Client: The target is a putative tRNA pseudouridine synthase B from Candidatus Lokiarchaeota.

Target sequence: MPKDLTIRQRHFLKSKDKKIVIDQFKSLFPGKDEEFAKLITPKTRIEWIKLDQNQVLYAIDNVLTFWLKGDKIIPLLSYLMKNPNPFKFVKVDQGAIKFVSKGANVMRPGITTIDPTIKKGDIVTILDPQHDRVLSVGESLYNAEEMEKLSDGKVIKCVHSLTDNIWLFSKNFD

Starting minibinder: GLSPREWIEAKLKEIEALVKAENPDLERIDDLVIEVVLALLDFDVKGQITGKEVYNFTKELQKILKLLQ

The predicted pose of the binder on its target:
Amino acid sequence: MPKDLTIRQRHFLKSKDKKIVIDQFKSLFPGKDEEFAKLITPKTRIEWIKLDQNQVLYAIDNVLTFWLKGDKIIPLLSYLMKNPNPFKFVKVDQGAIKFVSKGANVMRPGITTIDPTIKKGDIVTILDPQHDRVLSVGESLYNAEEMEKLSDGKVIKCVHSLTDNIWLFSKNFD
Amino acid sequence: GLSPREWIEAKLKEIEALVKAENPDLERIDDLVIEVVLALLDFDVKGQITGKEVYNFTKELQKILKLLQ
Repeated sequence: MPKDLTIRQRHFLKSKDKKIVIDQFKSLFPGKDEEFAKLITPKTRIEWIKLDQNQVLYAIDNVLTFWLKGDKIIPLLSYLMKNPNPFKFVKVDQGAIKFVSKGANVMRPGITTIDPTIKKGDIVTILDPQHDRVLSVGESLYNAEEMEKLSDGKVIKCVHSLTDNIWLFSKNFD
Repeated sequence: GLSPREWIEAKLKEIEALVKAENPDLERIDDLVIEVVLALLDFDVKGQITGKEVYNFTKELQKILKLLQ
């Protein structure tokens, strides 16, 4: 079980940095301009929040939304609970739910549905087959066509799961 | 029937009993832990418990699991 994270620094982004960060966020919404426009307007306030272990989160109008993990923007599970549809996805079978929820990498045999728009390196959501609930977030190791052709092996690297310390922090954020 | 909170509390007690057993069944404990985590997500999404309650129940679960050490 993860240790608690604490806030080390926080501030609202100024116009220049806000524009840069908005462009990075928009890259998660290809062809989803309407959904993105609901999240980001000219009046939106974006807060940069630095935690322990050099973790950086972004809150949009006081709602934790994104995690900067290395050089990639990751949507937070706390945000995805209400907004699963704008993101590329795979669905896993019933047997995989336990392992994926714990942060296991996603193996090809456990996948029942592959979003055909996935490209190698994309951030994707891993969905429950029957409830469409988001179990974790991962980075795809293959494009969709390649993934379809594989019969085994790791195809998605887990980067954010229900048992990690970022998820736990998000449940105690005001 | 049990409320969401009562259901979680009952599961936490069940996990605690398994953890304190002479020879803890680690696989059974792990299955129940995941069942609780997924239930917390479902109850939160449905608005039946708050994010703070998810946090608090998770901290209780952490305390229980620490007994395995």

Consultant: All structures and binding outcomes here are computational predictions, not assay measurements.

Client: Do the binder mutations D44E and V45F disrupt association with the target?

Consultant: No, they are predicted to promote it, and both carry forward. On the binder's second helix, E44 keeps the salt bridge to target K171 and also reaches target M81, which F45 touches as valine did. Larger side chains may cover that methionine better, though neither mutation can be credited alone.

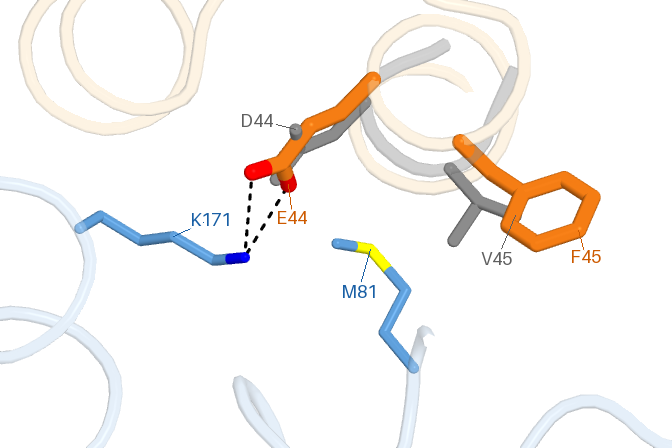
D44E and V45F beside target M81 and K171, with old side chains gray, new ones orange and target residues blue. Throughout, dashed lines are the polar contacts of just the one model drawn; the discussion ignores those that don't recur across predictions.

Client: Should D42E be considered a gain-of-binding variant?

Consultant: No, it loses predicted binding against the best design so far. Binder D42, in helix 2, forms a salt bridge with target R133, whereas E42 only grazes it. The charge is unchanged, so the extra length probably places it less well.

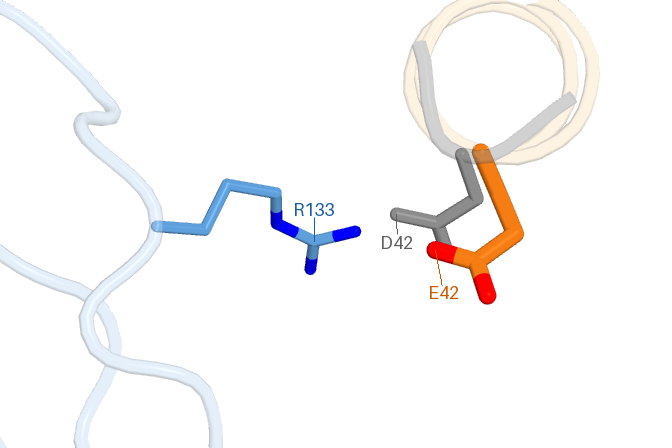
D42E beside target R133.

Client: What would you expect L38F with T58V to do to binding strength?

Consultant: Probably weaken it. Binder L38 rests against target R133, and F38 adds target I97, L135 and L162. In helix 3, V58 keeps threonine's contact with target L168 and adds W167. Binder E44 loses target M81, but with so much added packing, the contacts don't readily explain the decline.

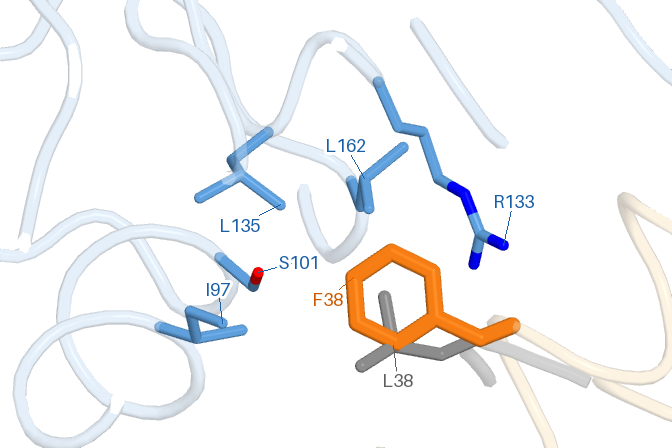
L38F among target I97, S101, R133, L135 and L162.

Client: Does D30T disrupt the binder's association with the target?

Consultant: Yes, predicted association is severely disrupted. Binder D30, in helix 2, pairs with target K98 and K102, and with threonine there the binder cannot be placed reliably. A neutral side chain cannot form those salt bridges, which suggests that they anchor this end of the helix.

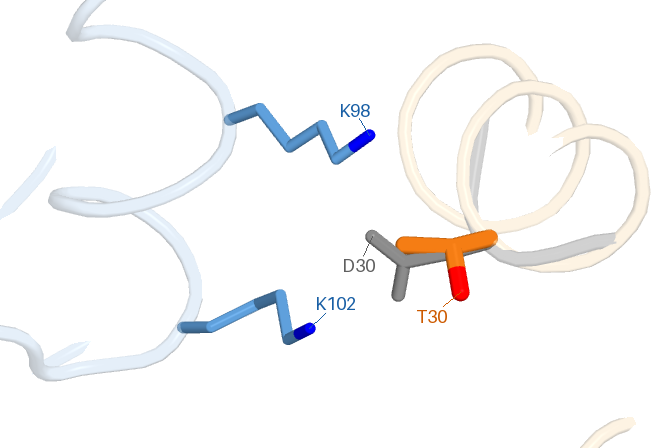
D30T overlaid on the earlier pose, near target K98 and K102.

Client: Is D31H with E44V a gain-of-binding variant?

Consultant: No, predicted binding falls sharply, and no dependable arrangement of the complex emerges. Binder D31 pairs with target K98, and binder E44 with target K171. Removing both acids from helix 2 plausibly costs too much attraction to these lysines, but their shares cannot be separated.

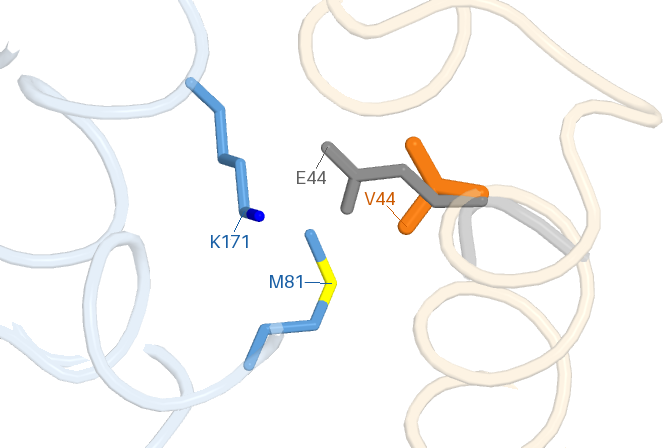
E44V overlaid on the earlier pose, near target M81 and K171.

Client: How would you expect D42E with Q62Y to affect binding?

Consultant: It probably weakens it greatly. In helix 3, Q62 lies against target M1, while Y62 meets target L168 instead. The binder shifts, and its L38 leaves target R133, although E42 manages a salt bridge there. D42E alone does less harm, so the bulky tyrosine likely contributes.

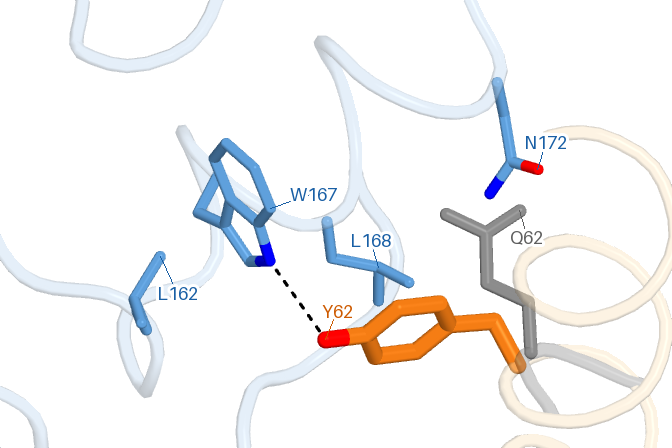
Q62Y near target L162, W167, L168 and N172, with the old binder overlaid on the new pose.

Client: Does Y55E disrupt association?

Consultant: Yes, drastically, according to the prediction, which leaves the binder's position uncertain. Binder Y55, in helix 3, nestles against target L168, K171 and N172. Glutamate probably cannot replace the ring's broad packing surface, and it may bring negative charge too near target D4.

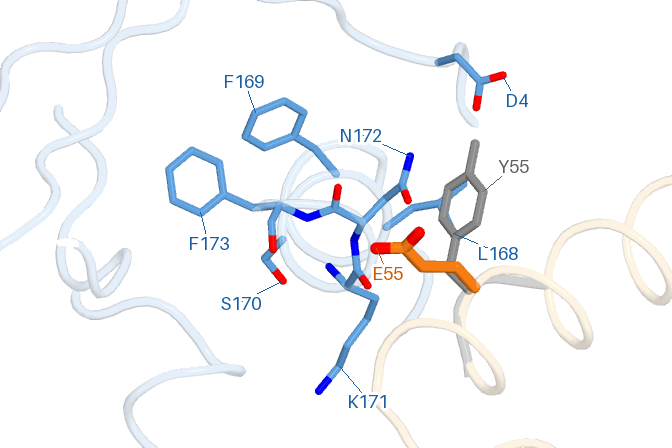
Y55E overlaid on the earlier pose, near target D4, L168, K171 and N172.

Client: Should T58M count as a gain-of-binding variant?

Consultant: Yes, it gains predicted binding and joins D44E and V45F in the best design so far. Binder T58 touches target L168, while M58 reaches both L168 and W167. A backbone hydrogen bond also returns between binder K52 and target K171. A long, flexible, nonpolar side chain seems to suit this hydrophobic patch.

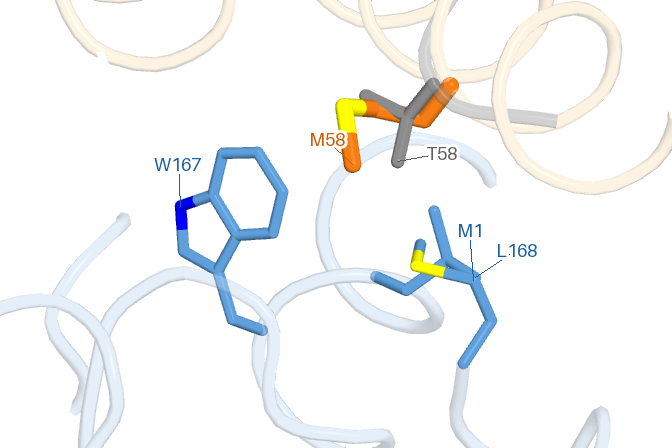
T58M beside target M1, W167 and L168.

Client: What would you expect Q62M to do to binding, if anything?

Consultant: Probably nothing, so Q62 stays. The glutamine touches target M1 and hydrogen-bonds to the backbone of target P2. Methionine gives up that bond but lies against target M1, P2 and L168, which may be a roughly even trade.

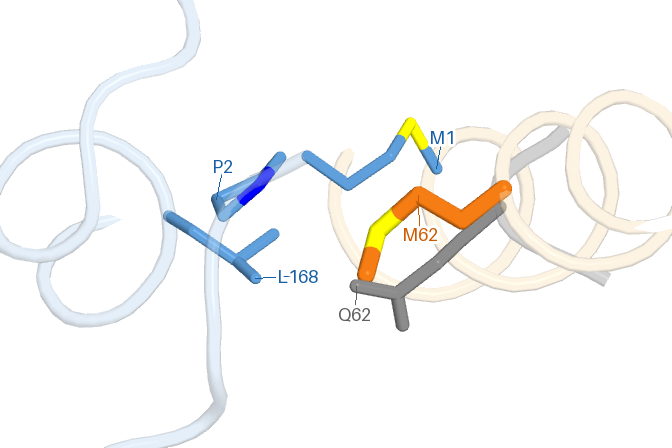
Q62M beside target M1, P2 and L168.

Client: Do Y55T and K59I together disrupt association?

Consultant: Yes, modelled association suffers badly. Binder T55 replaces the tyrosine's packing with a hydrogen bond to the backbone of target K171. Binder I59 loses lysine's salt bridge to target D4 and only brushes target N172. The binder shifts and its K66 picks up D4, apparently too little to make up for these losses.

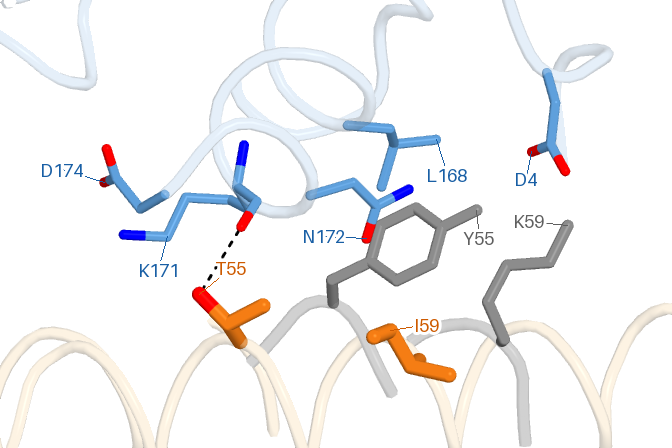
Y55T and K59I near target D4, L168, K171 and N172.

Client: Is I34V with L41K a gain-of-binding variant?

Consultant: No, it loses predicted binding. In helix 2, V34 still contacts target K98 and K102. Binder K41 keeps leucine's contacts with target M81 and L162, but puts a positive charge beside target R133, where leucine had packed. Repulsion is a plausible cause, though I34V could contribute.

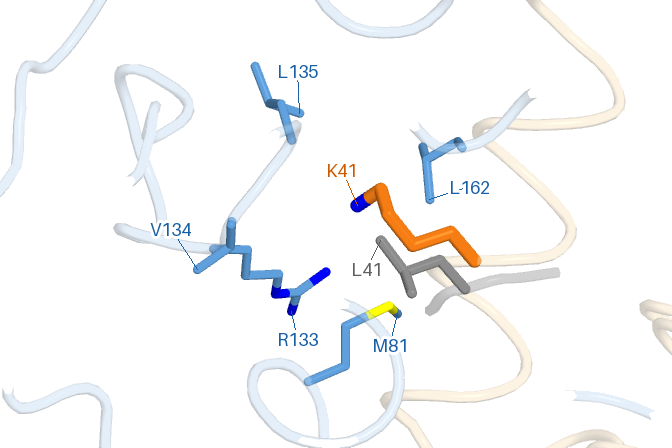
L41K among target M81, R133, V134, L135 and L162.

Client: What effect on binding would you expect from E27D?

Consultant: Probably none, and it is not carried forward. Binder E27, in helix 2, hardly reaches target K98, and the shorter aspartate makes no consistent contact. There seems to be little to lose at this edge of the interface.

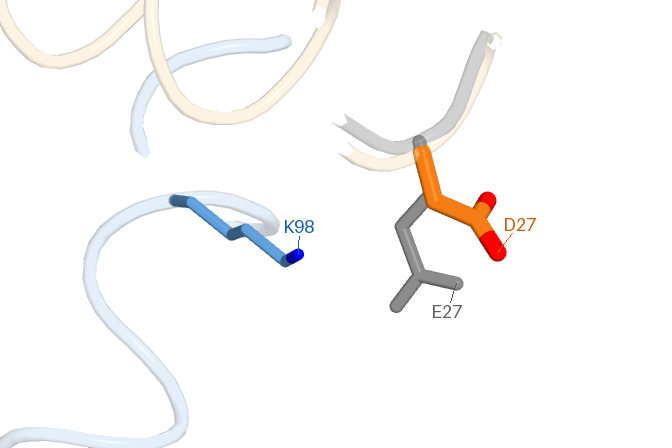
E27D near target K98.

Client: Does L41N with L65I disrupt association?

Consultant: No, computed association is promoted, and both enter the best design so far. Binder N41 keeps target L162 but gives up M81 and R133, while I65, in helix 3, touches target M1 as leucine did. Elsewhere, binder I34 gains target S101, binder V37 gains target W167, and binder K52 loses its backbone bond to target K171. These mixed changes offer no clear explanation, and neither mutation is isolated.

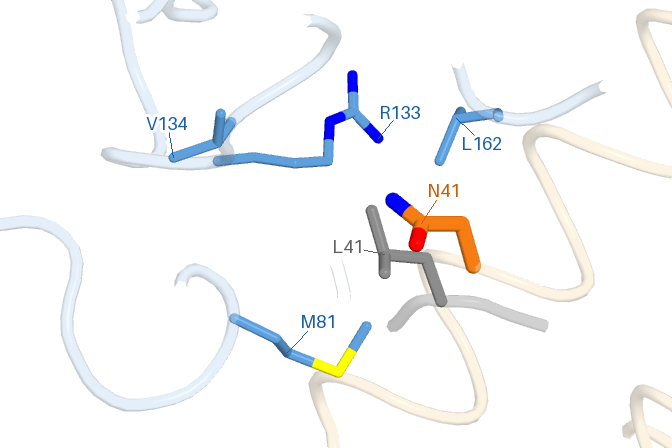
L41N among target M81, R133, V134 and L162.

Client: Should E35R with V37S be considered a gain-of-binding variant?

Consultant: No, it is predicted to lose binding. In helix 2, E35 forms a salt bridge with target K98, whereas R35 finds no stable partner. Binder V37 sits against target T163 and W167, but S37 merely skims T163. Either the charge reversal or the lost nonpolar packing could be responsible.

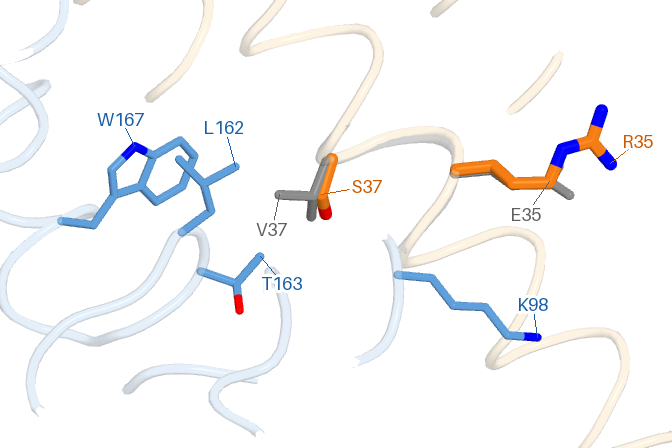
E35R and V37S near target K98, L162, T163 and W167.

Client: What would you expect from E44Q with L61W?

Consultant: Probably weaker binding. Binder Q44 still touches target M81, but the salt bridge to target K171 becomes a hydrogen bond. In helix 3, L61 rests against target M1, which W61 scarcely contacts despite its size. This variant alone cannot tell us which change matters.

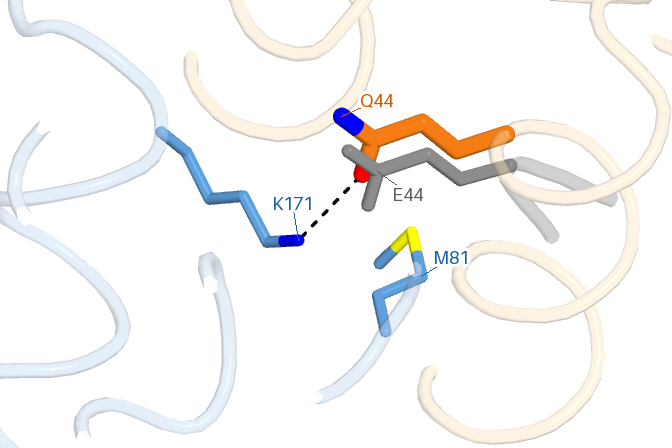
E44Q, from the paired variant, beside target M81 and K171.

Client: Does E44Q alone disrupt association?

Consultant: No, predicted association is essentially unaffected, and E44 stays. Glutamine again keeps target M81 and hydrogen-bonds to target K171, so reach and polarity may matter more here than charge. That points to L61W as the likely liability in the previous pair.

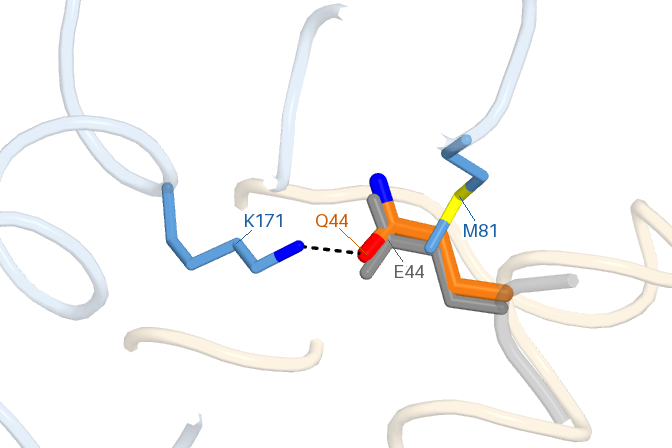
E44Q beside target M81 and K171.

Client: Is Y55N with Q62W a gain-of-binding variant?

Consultant: No, the predicted loss is large. Binder N55 still meets target K171 and N172 but loses tyrosine's contacts with target D4 and L168. Binder W62 lies against target M1, P2 and D4 without glutamine's hydrogen bond, and binder K59 loses its salt bridge to D4. This fits a need for the ring at 55, though tryptophan may share the blame.

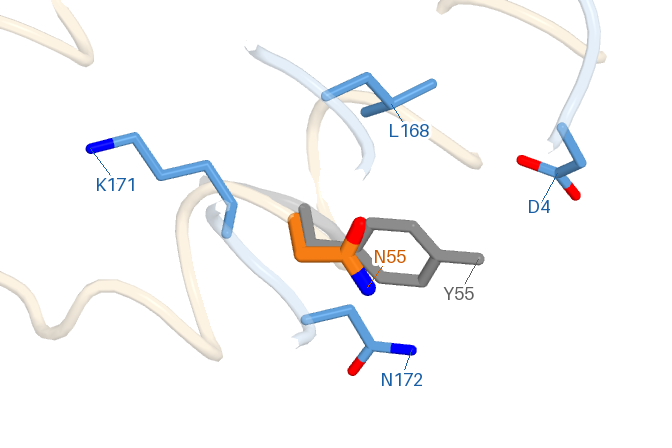
Y55N near target D4, L168, K171 and N172.

Client: Which design is best overall?

Consultant: The one carrying L41N, D44E, V45F, T58M and L65I. It is predicted to bind far better than the starting design, with a confidently modelled interface.

Its sequence: GLSPREWIEAKLKEIEALVKAENPDLERIDDLVIEVVLALNDFEFKGQITGKEVYNFMKELQKIIKLLQ

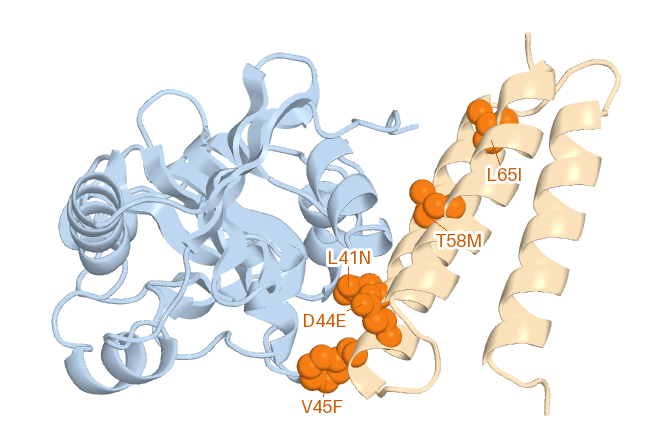
The whole final complex, with the target pale blue, the binder pale orange and side chains that differ from the start as orange spheres.

Client: What does this target want from a binder?

Consultant: On helix 2, the predictions favor acids facing the target's basic residues. Aspartate at 30, against target K102, and at 42, against target R133, have the most direct support, while E35 pairs with target K98. Position 44 takes glutamate or glutamine to reach target M81 and K171. Nonpolar I34, V37, L38 and F45 supply packing, and 41 accommodates a neutral asparagine.

On helix 3, they favor tyrosine at 55, against target D4, L168, K171 and N172, and methionine at 58, against target W167 and L168. Binder K59 pairs with target D4, while L61, I65 and either glutamine or methionine at 62 cover target M1.

They argue against replacing binder Y55, swapping D30 for threonine or lengthening D42. With less certainty, because the mutations come in pairs, they also disfavor positive charge at 35 or 41, removing the acids at 31 and 44 together, serine at 37, and bulky aromatics at 38, 61 or 62.